Student: What chemical problem does this site on the bacterial Tox-ART-HYD1 domain-containing protein pose?

Tutor: It mixes charge with grease. A target helix carries acidic glutamate and aspartate beside a phenylalanine, while a nearby strand offers arginine, lysine and backbone hydrogen-bonding groups. Our nanobody must suit both. Nothing here has been made or measured; all structures and binding effects are predictions.

Student: Here is the target: MGGDTGKQSLYHYTNEKGANGIFDSNQLNPSLKANNPKDVRYGDGQYLSDIAPETKTPAQLAKQFINVPNKYKYTHYVEIDVSGLEVIKGRDGVFVIPNETALDLIGRIVRSGKVGGK

And the starting nanobody: QVKLEESGGGSVQTGGSLRLTCAASGRTSSIWVMGWFRQAPGKEREFVSGIIVDLGRTGYADSVKGRFTISRDNAKNTVDLQMNSLKPEDTAIYYCAADFEFYGNWAPENFKYWGQGTQVTVSS

In silico complex, binder last:
């Protein structure tokens, strides 16, 4: 029973280009199985994590998310308020909002920054 | 630990221009946002302009829109403020600020690191 607001937030991890796209549009595009069937394991939707950006390096996040260390894919984060949305746990550290279209982020961006920032 | 040093301040007549530079050192790879604030005598420190440094996305106070431009060279740990069409009410100490996180607004309390300030004086 934490928090005094009942707000729920999760992290979207991306690279610089992805972060810029989010701020350009105020939208988060879904991951679609048709575009990348090996990486979209829990259905079409917005993929998020409860792993805080202060706790892992980009390579560790990639190991967690795609089981291959990679220091270039998950260099930035956007913390998103997911209150009122359907969120399904895929596995430890991986959640999905089932969706075939973009998620509107107006009023939902809590903070942003670089992974591994101190 | 981030250290910020401002330069480029000085005196100019109304209608003139100045370019301020803020140089960052220390843990600069973690900086996500930088901004310029100013404080005139007897007034509170106010936001002037800010930038999400990696993305190049900028914000401006209404009082300076169209006259001031904030920019960063991607290869440098510097942020510049080009100030054109200066007015006496722009007279202030200008401070550079930086932080590792952006909370969706430019409030000065959201910035952890601050420079010592540089004086800008605009005469009639």

Tutor: Numbering runs sequentially along each chain, without an antibody scheme. Swaps always name binder residues. Each candidate is built on and compared with the template, our best design so far.

Student: Do p.Phe100Tyr and p.Phe102Trp, in CDR3, weaken or strengthen binding? Phe100 grazes target Ser112 and Gly113; Phe102 pairs its backbone with Ser112's.

Tutor: They weaken it, in the prediction, so the template stays. No reliable pose emerges, leaving the cause unclear.

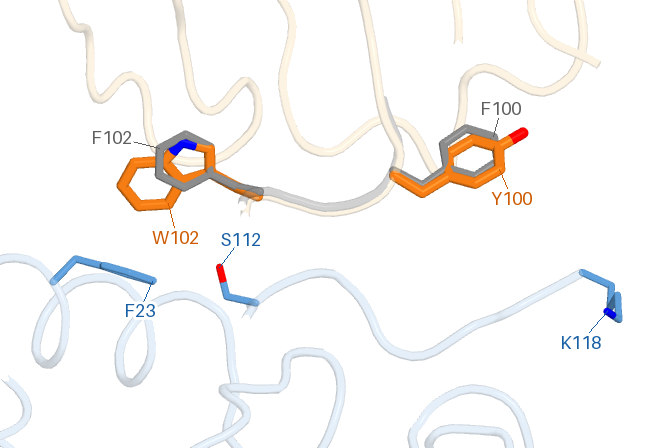
Swaps p.Phe102Trp and p.Phe100Tyr with target Phe23, Ser112 and Lys118; old side chains are gray, new ones orange and target residues blue. These views use one predicted model apiece and draw its polar contacts as dashes; only those that persist from model to model count as bonds in the text.

Student: Rate p.Ser29Pro, p.Leu55Lys and p.Tyr103Ala: help, hurt or neutral? CDR1's Ser29 hydrogen-bonds through its backbone to target Lys114, CDR2's Leu55 rests against Asn20 and Phe23, and Tyr103 against Arg111.

Tutor: They're predicted to hurt badly, with no settled pose. Proline lacks a backbone NH, lysine brings charge to a greasy contact, and alanine removes a ring; any could matter.

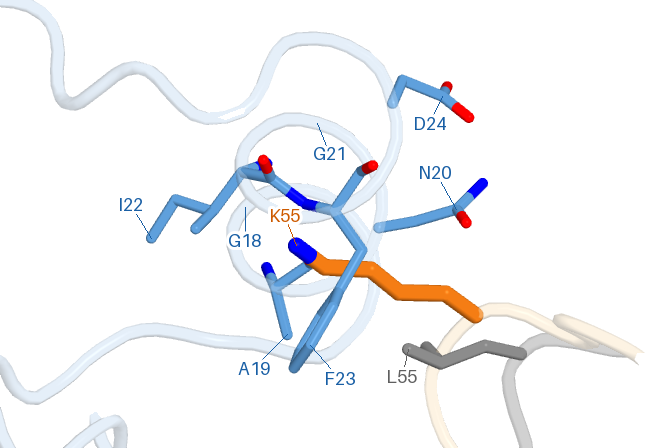
Swap p.Leu55Lys, overlaid on the template's pose, with target Asn20, Phe23 and Asp24.

Student: Sort p.Ser29Tyr, p.Asp54Arg and p.Phe102Tyr: stronger, weaker or unchanged? Ser29 and Phe102 make those backbone bonds. Asp54 salt-bridges target Lys114 and hydrogen-bonds to His76, near acidic Glu16.

Tutor: Much weaker, as modelled, and the placement is uncertain. Arginine may repel Lys114 where aspartate attracted it.

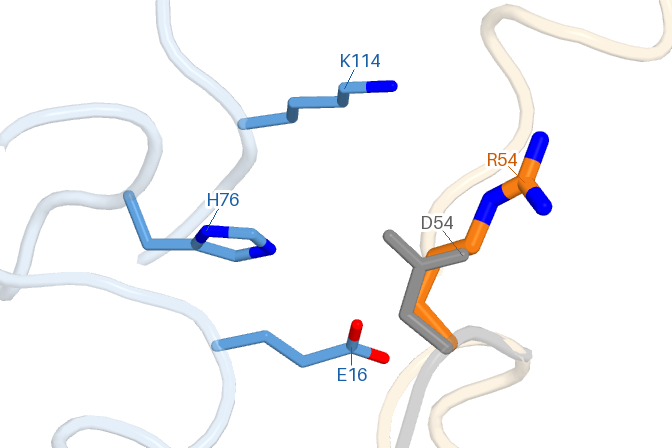
Swap p.Asp54Arg with target Glu16, His76 and Lys114.

Student: Are p.Ser30Ala and p.Glu101Ala likely to hurt? Ser30 brushes target Gly117. Glu101 salt-bridges target Arg111 and hydrogen-bonds to Tyr77, near the target's Glu54.

Tutor: No, they should help greatly, and this becomes the template. Ala30 has no steady contact, Ala101 only skims Tyr77, Arg111 and Ser112, and binder Arg57 gains a hydrogen bond to target Asn20 and packing against Asp24. Relieving repulsion from Glu54 may outweigh the lost salt bridge, though neither swap is isolated.

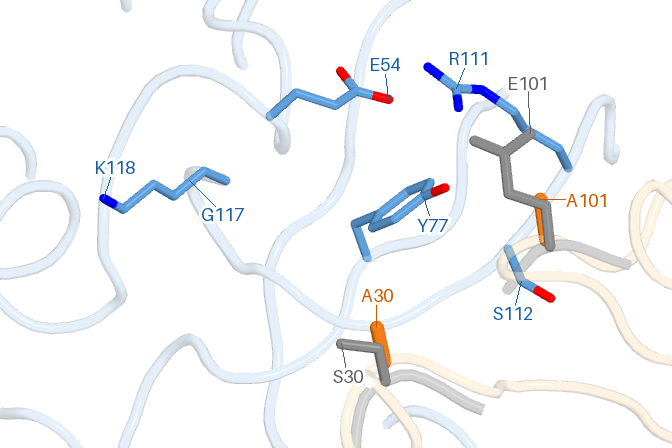
Swaps p.Glu101Ala and p.Ser30Ala with target Glu54, Tyr77, Arg111 and Gly117.

Student: Tell me plainly whether p.Ile31Tyr, p.Leu55Lys and p.Ala101Trp help or harm. Ile31's backbone bonds to target Lys114, Leu55 lies against the helix, and Ala101 skims Arg111 and its neighbors.

Tutor: They harm predicted binding severely, leaving no dependable pose. The rings may be too bulky, or lysine may suit the helix poorly.

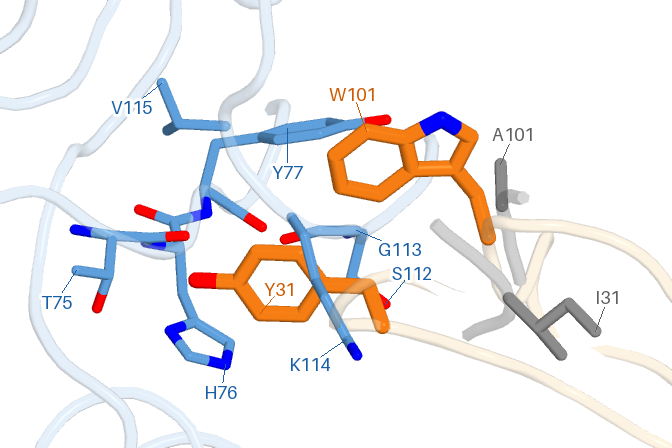
Swaps p.Ala101Trp and p.Ile31Tyr, overlaid on the template's pose, with target Tyr77, Ser112 and Lys114.

Student: Do p.Leu55Asp and p.Phe102His reduce affinity? Leu55 covers target Asn20 and Phe23; Phe102 pairs with Ser112.

Tutor: Yes, predicted affinity falls sharply, with no clear pose. Both charges at binder position 55 now appear in losing candidates, hinting at a nonpolar preference, but always alongside other swaps.

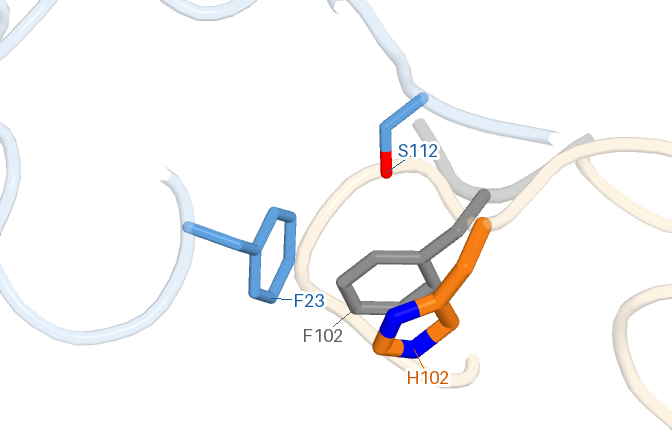
Swap p.Phe102His with target Phe23 and Ser112.

Student: Do p.Ala101Glu and p.Ala107Lys weaken or strengthen binding? Ala101 touches the target lightly; Ala107, also in CDR3, has no lasting contact.

Tutor: They weaken it, as computed. Glu101 bonds to target Tyr77 and salt-bridges Arg111 and Lys118, but again approaches Glu54. Lys107 stays clear. This fits the idea that an acid here costs more than its bridges repay, although Lys107 could contribute.

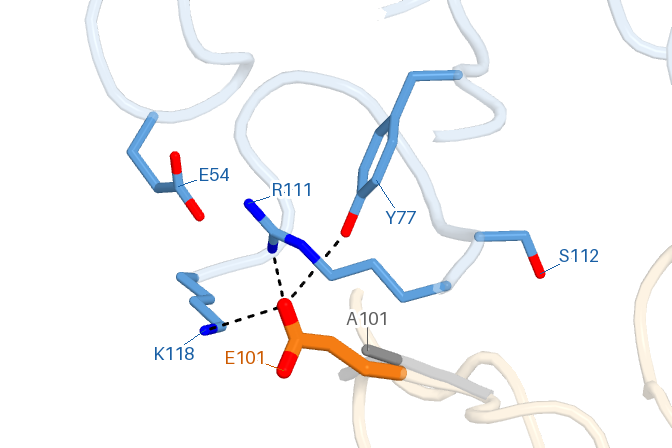
Swap p.Ala101Glu with target Glu54, Tyr77, Arg111 and Lys118.

Student: Rate p.Arg27Gln, p.Asp54Ile and p.Tyr103Asp. CDR1's Arg27 lies against target Lys118 and bonds to its backbone, Asp54 bridges to Lys114, and Tyr103 leans on Arg111.

Tutor: They're expected to hurt a lot. No trustworthy pose appears; losing the salt bridge and the ring together is a plausible cause.

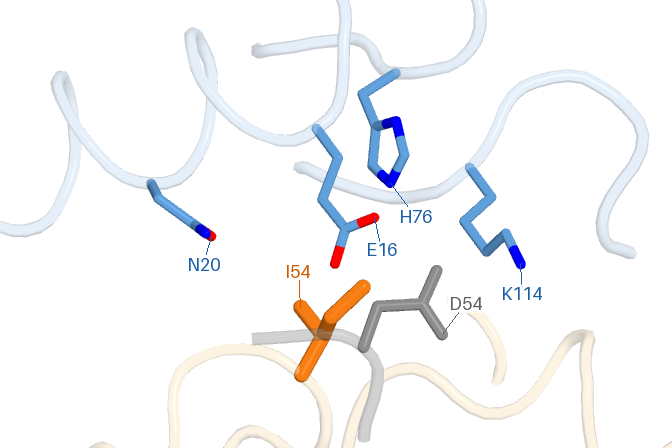
Swap p.Asp54Ile with target Glu16, Asn20, His76 and Lys114.

Student: Where do p.Arg27Ala and p.Phe102Ile fall: stronger, weaker or unchanged? The old residues hold target Lys118 and Ser112, respectively.

Tutor: Far weaker in the model, with the pose unresolved. Isoleucine can still make backbone bonds, so the known contacts don't fully explain it.

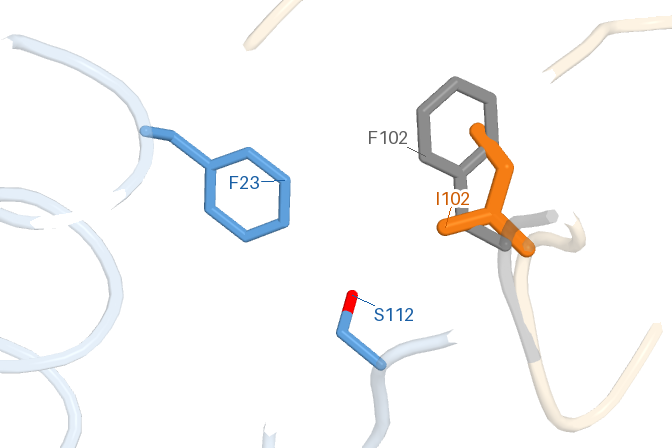
Swap p.Phe102Ile with target Phe23 and Ser112.

Student: Would p.Ile52Ala and p.Asp54Gly hurt? In CDR2, Ile52 sits against target Phe23, and Asp54 pairs with Lys114.

Tutor: Yes, heavily, by prediction, and no firm pose remains. Trimming both probably sacrifices hydrophobic cover and charge pairing.

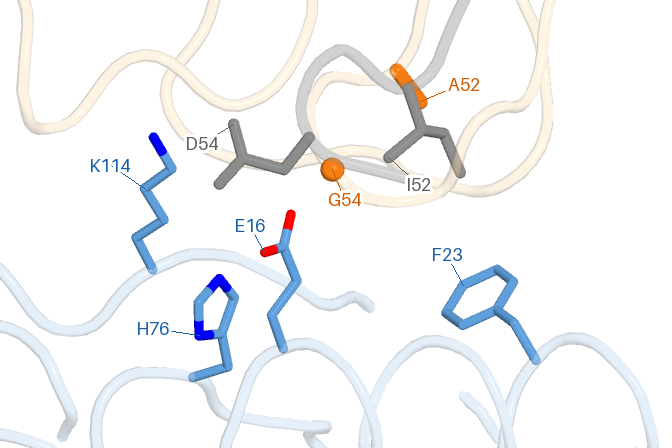
Swaps p.Asp54Gly and p.Ile52Ala with target Glu16, Phe23, His76 and Lys114.

Student: Do p.Phe102Tyr and p.Tyr103Asp help or harm? The old residues meet target Ser112 and Arg111, respectively.

Tutor: They do great harm to modelled binding. Tyr102 keeps the backbone bond and contacts target Phe23, while Asp103 hardly reaches Val110 and Arg111. I suspect the lost ring: an opposite charge is little use without a fit. The added hydroxyl at 102 could also matter.

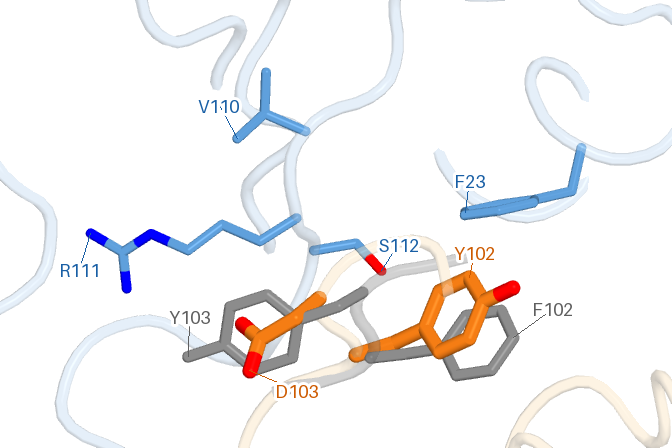
Swaps p.Phe102Tyr and p.Tyr103Asp with target Phe23, Val110, Arg111 and Ser112.

Student: Do p.Arg57Ser and p.Phe102Ile reduce affinity? CDR2's Arg57 bonds to target Asn20, lies on Phe23 and salt-bridges Asp24; Phe102 pairs with Ser112.

Tutor: Yes, the predicted drop is large, without a convincing pose. Serine lacks arginine's reach and charge, but Ile102 also appears in an earlier losing candidate.

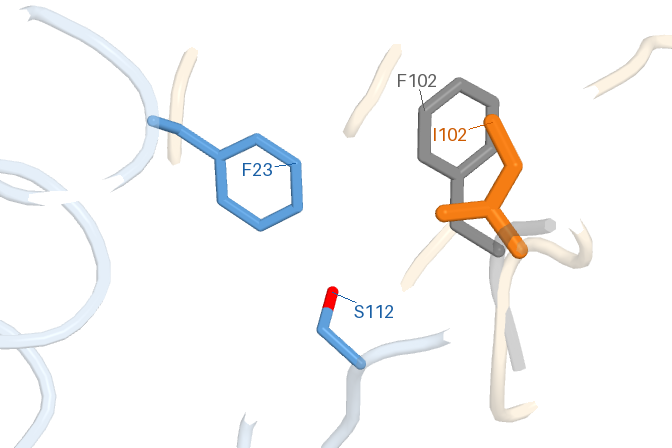
Swap p.Phe102Ile with target Phe23 and Ser112.

Student: Do p.Trp32Phe, p.Leu55Phe and p.Phe100Ile weaken or strengthen binding? CDR1's Trp32 covers target His76 and Ser112 through Lys114, hydrogen-bonding to Ser112. Leu55 touches Asn20 and Phe23; Phe100 grazes the strand.

Tutor: They strengthen predicted binding, giving a new template. Phe55 spreads across target Glu16, Ala19, Asn20 and Phe23, and Ile100 meets Lys118. Phe32 keeps only packing on Ser112 and Gly113, and binder Arg27 loses its bond to Lys118. Broader helix coverage may outweigh those losses, but the credit can't be divided.

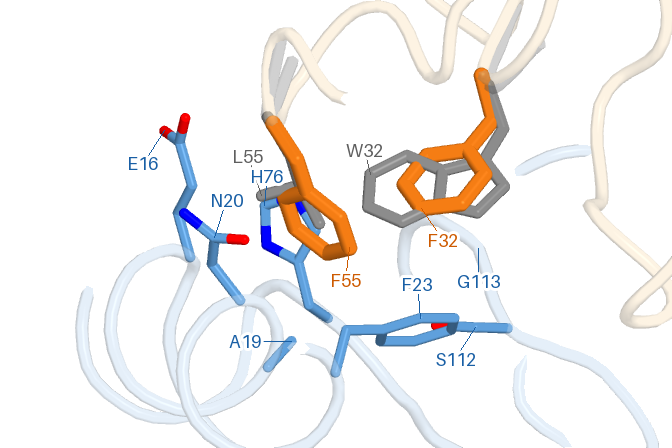
Swaps p.Trp32Phe and p.Leu55Phe with target Glu16, Ala19, Asn20, Phe23, Ser112 and Gly113.

Student: Rate p.Ser29Glu and p.Ala30Asp. Ser29's backbone bonds to target Lys114; Ala30 now brushes Lys114 and Gly117.

Tutor: They help, as computed, and both enter the template. Glu29 keeps the backbone bond, while Asp30 settles against target Gly117 and hydrogen-bonds to Lys118's backbone. Acids plausibly suit this lysine-rich stretch, though neither forms a salt bridge.

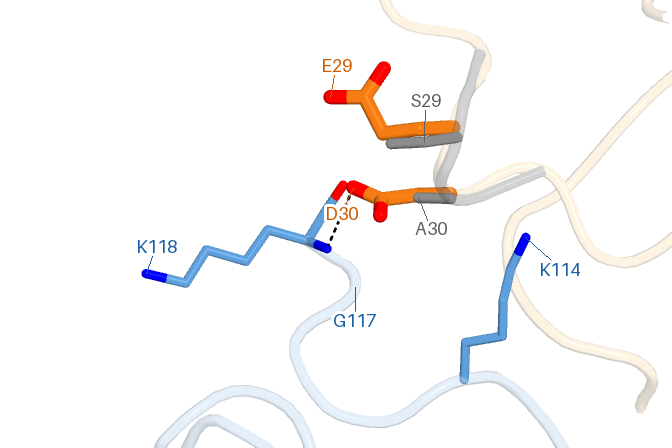
Swaps p.Ala30Asp and p.Ser29Glu with target Lys114, Gly117 and Lys118.

Student: Sort p.Phe32Leu and p.Tyr103Arg: stronger, weaker or unchanged? Phe32 lies over target Ser112 and Gly113, Tyr103 against Arg111.

Tutor: Much weaker, by prediction, with no credible pose. Leucine may cover the strand less well than a flat ring, and arginine may repel Arg111.

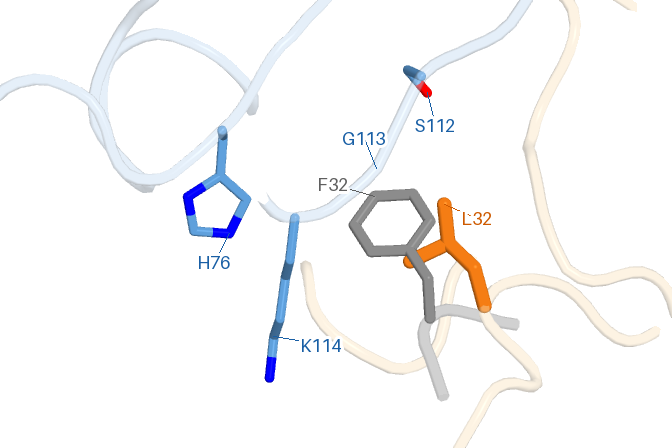
Swap p.Phe32Leu with target His76, Ser112, Gly113 and Lys114.

Student: Which design is best overall?

Tutor: The template carrying p.Ser29Glu, p.Ser30Asp, p.Trp32Phe, p.Leu55Phe, p.Phe100Ile and p.Glu101Ala. It is predicted to bind far better than the start, with a confidently modelled interface: QVKLEESGGGSVQTGGSLRLTCAASGRTEDIFVMGWFRQAPGKEREFVSGIIVDFGRTGYADSVKGRFTISRDNAKNTVDLQMNSLKPEDTAIYYCAADIAFYGNWAPENFKYWGQGTQVTVSS

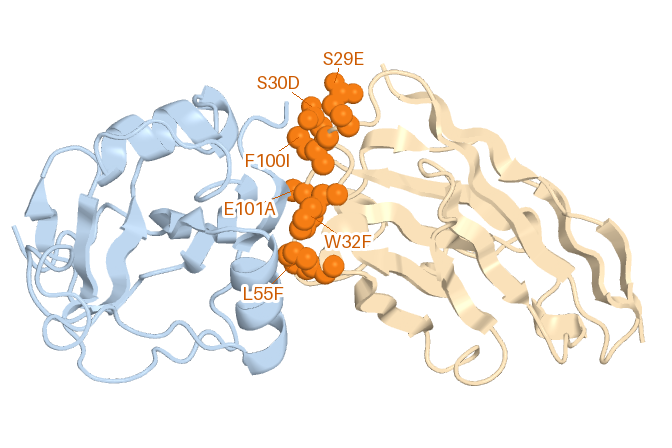
The final complex, with the target pale blue, the binder pale orange and side chains differing from the start as orange spheres.

Student: So what does this target want?

Tutor: Since swaps come in groups, each preference is an inference. At the target's helix, the predictions favor binder Ile52, Phe55 and Phe102 around Phe23, with Arg57 reaching Asn20 and Asp24.

Along the target's strand, they favor backbone bonds from binder positions 29 and 31 to Lys114 and from 102 to Ser112, an aspartate at 54 for Lys114, a ring at 32 over Gly113, and Tyr103 against Arg111. Toward the tail, they favor acids at 29 and 30 and isoleucine at 100.

They argue against charge at binder positions 55 and 103, and against replacing Asp54 or Phe102. At 101 they favor small, neutral alanine over a bulky ring or an acid beside the target's Glu54, even an acid that makes salt bridges.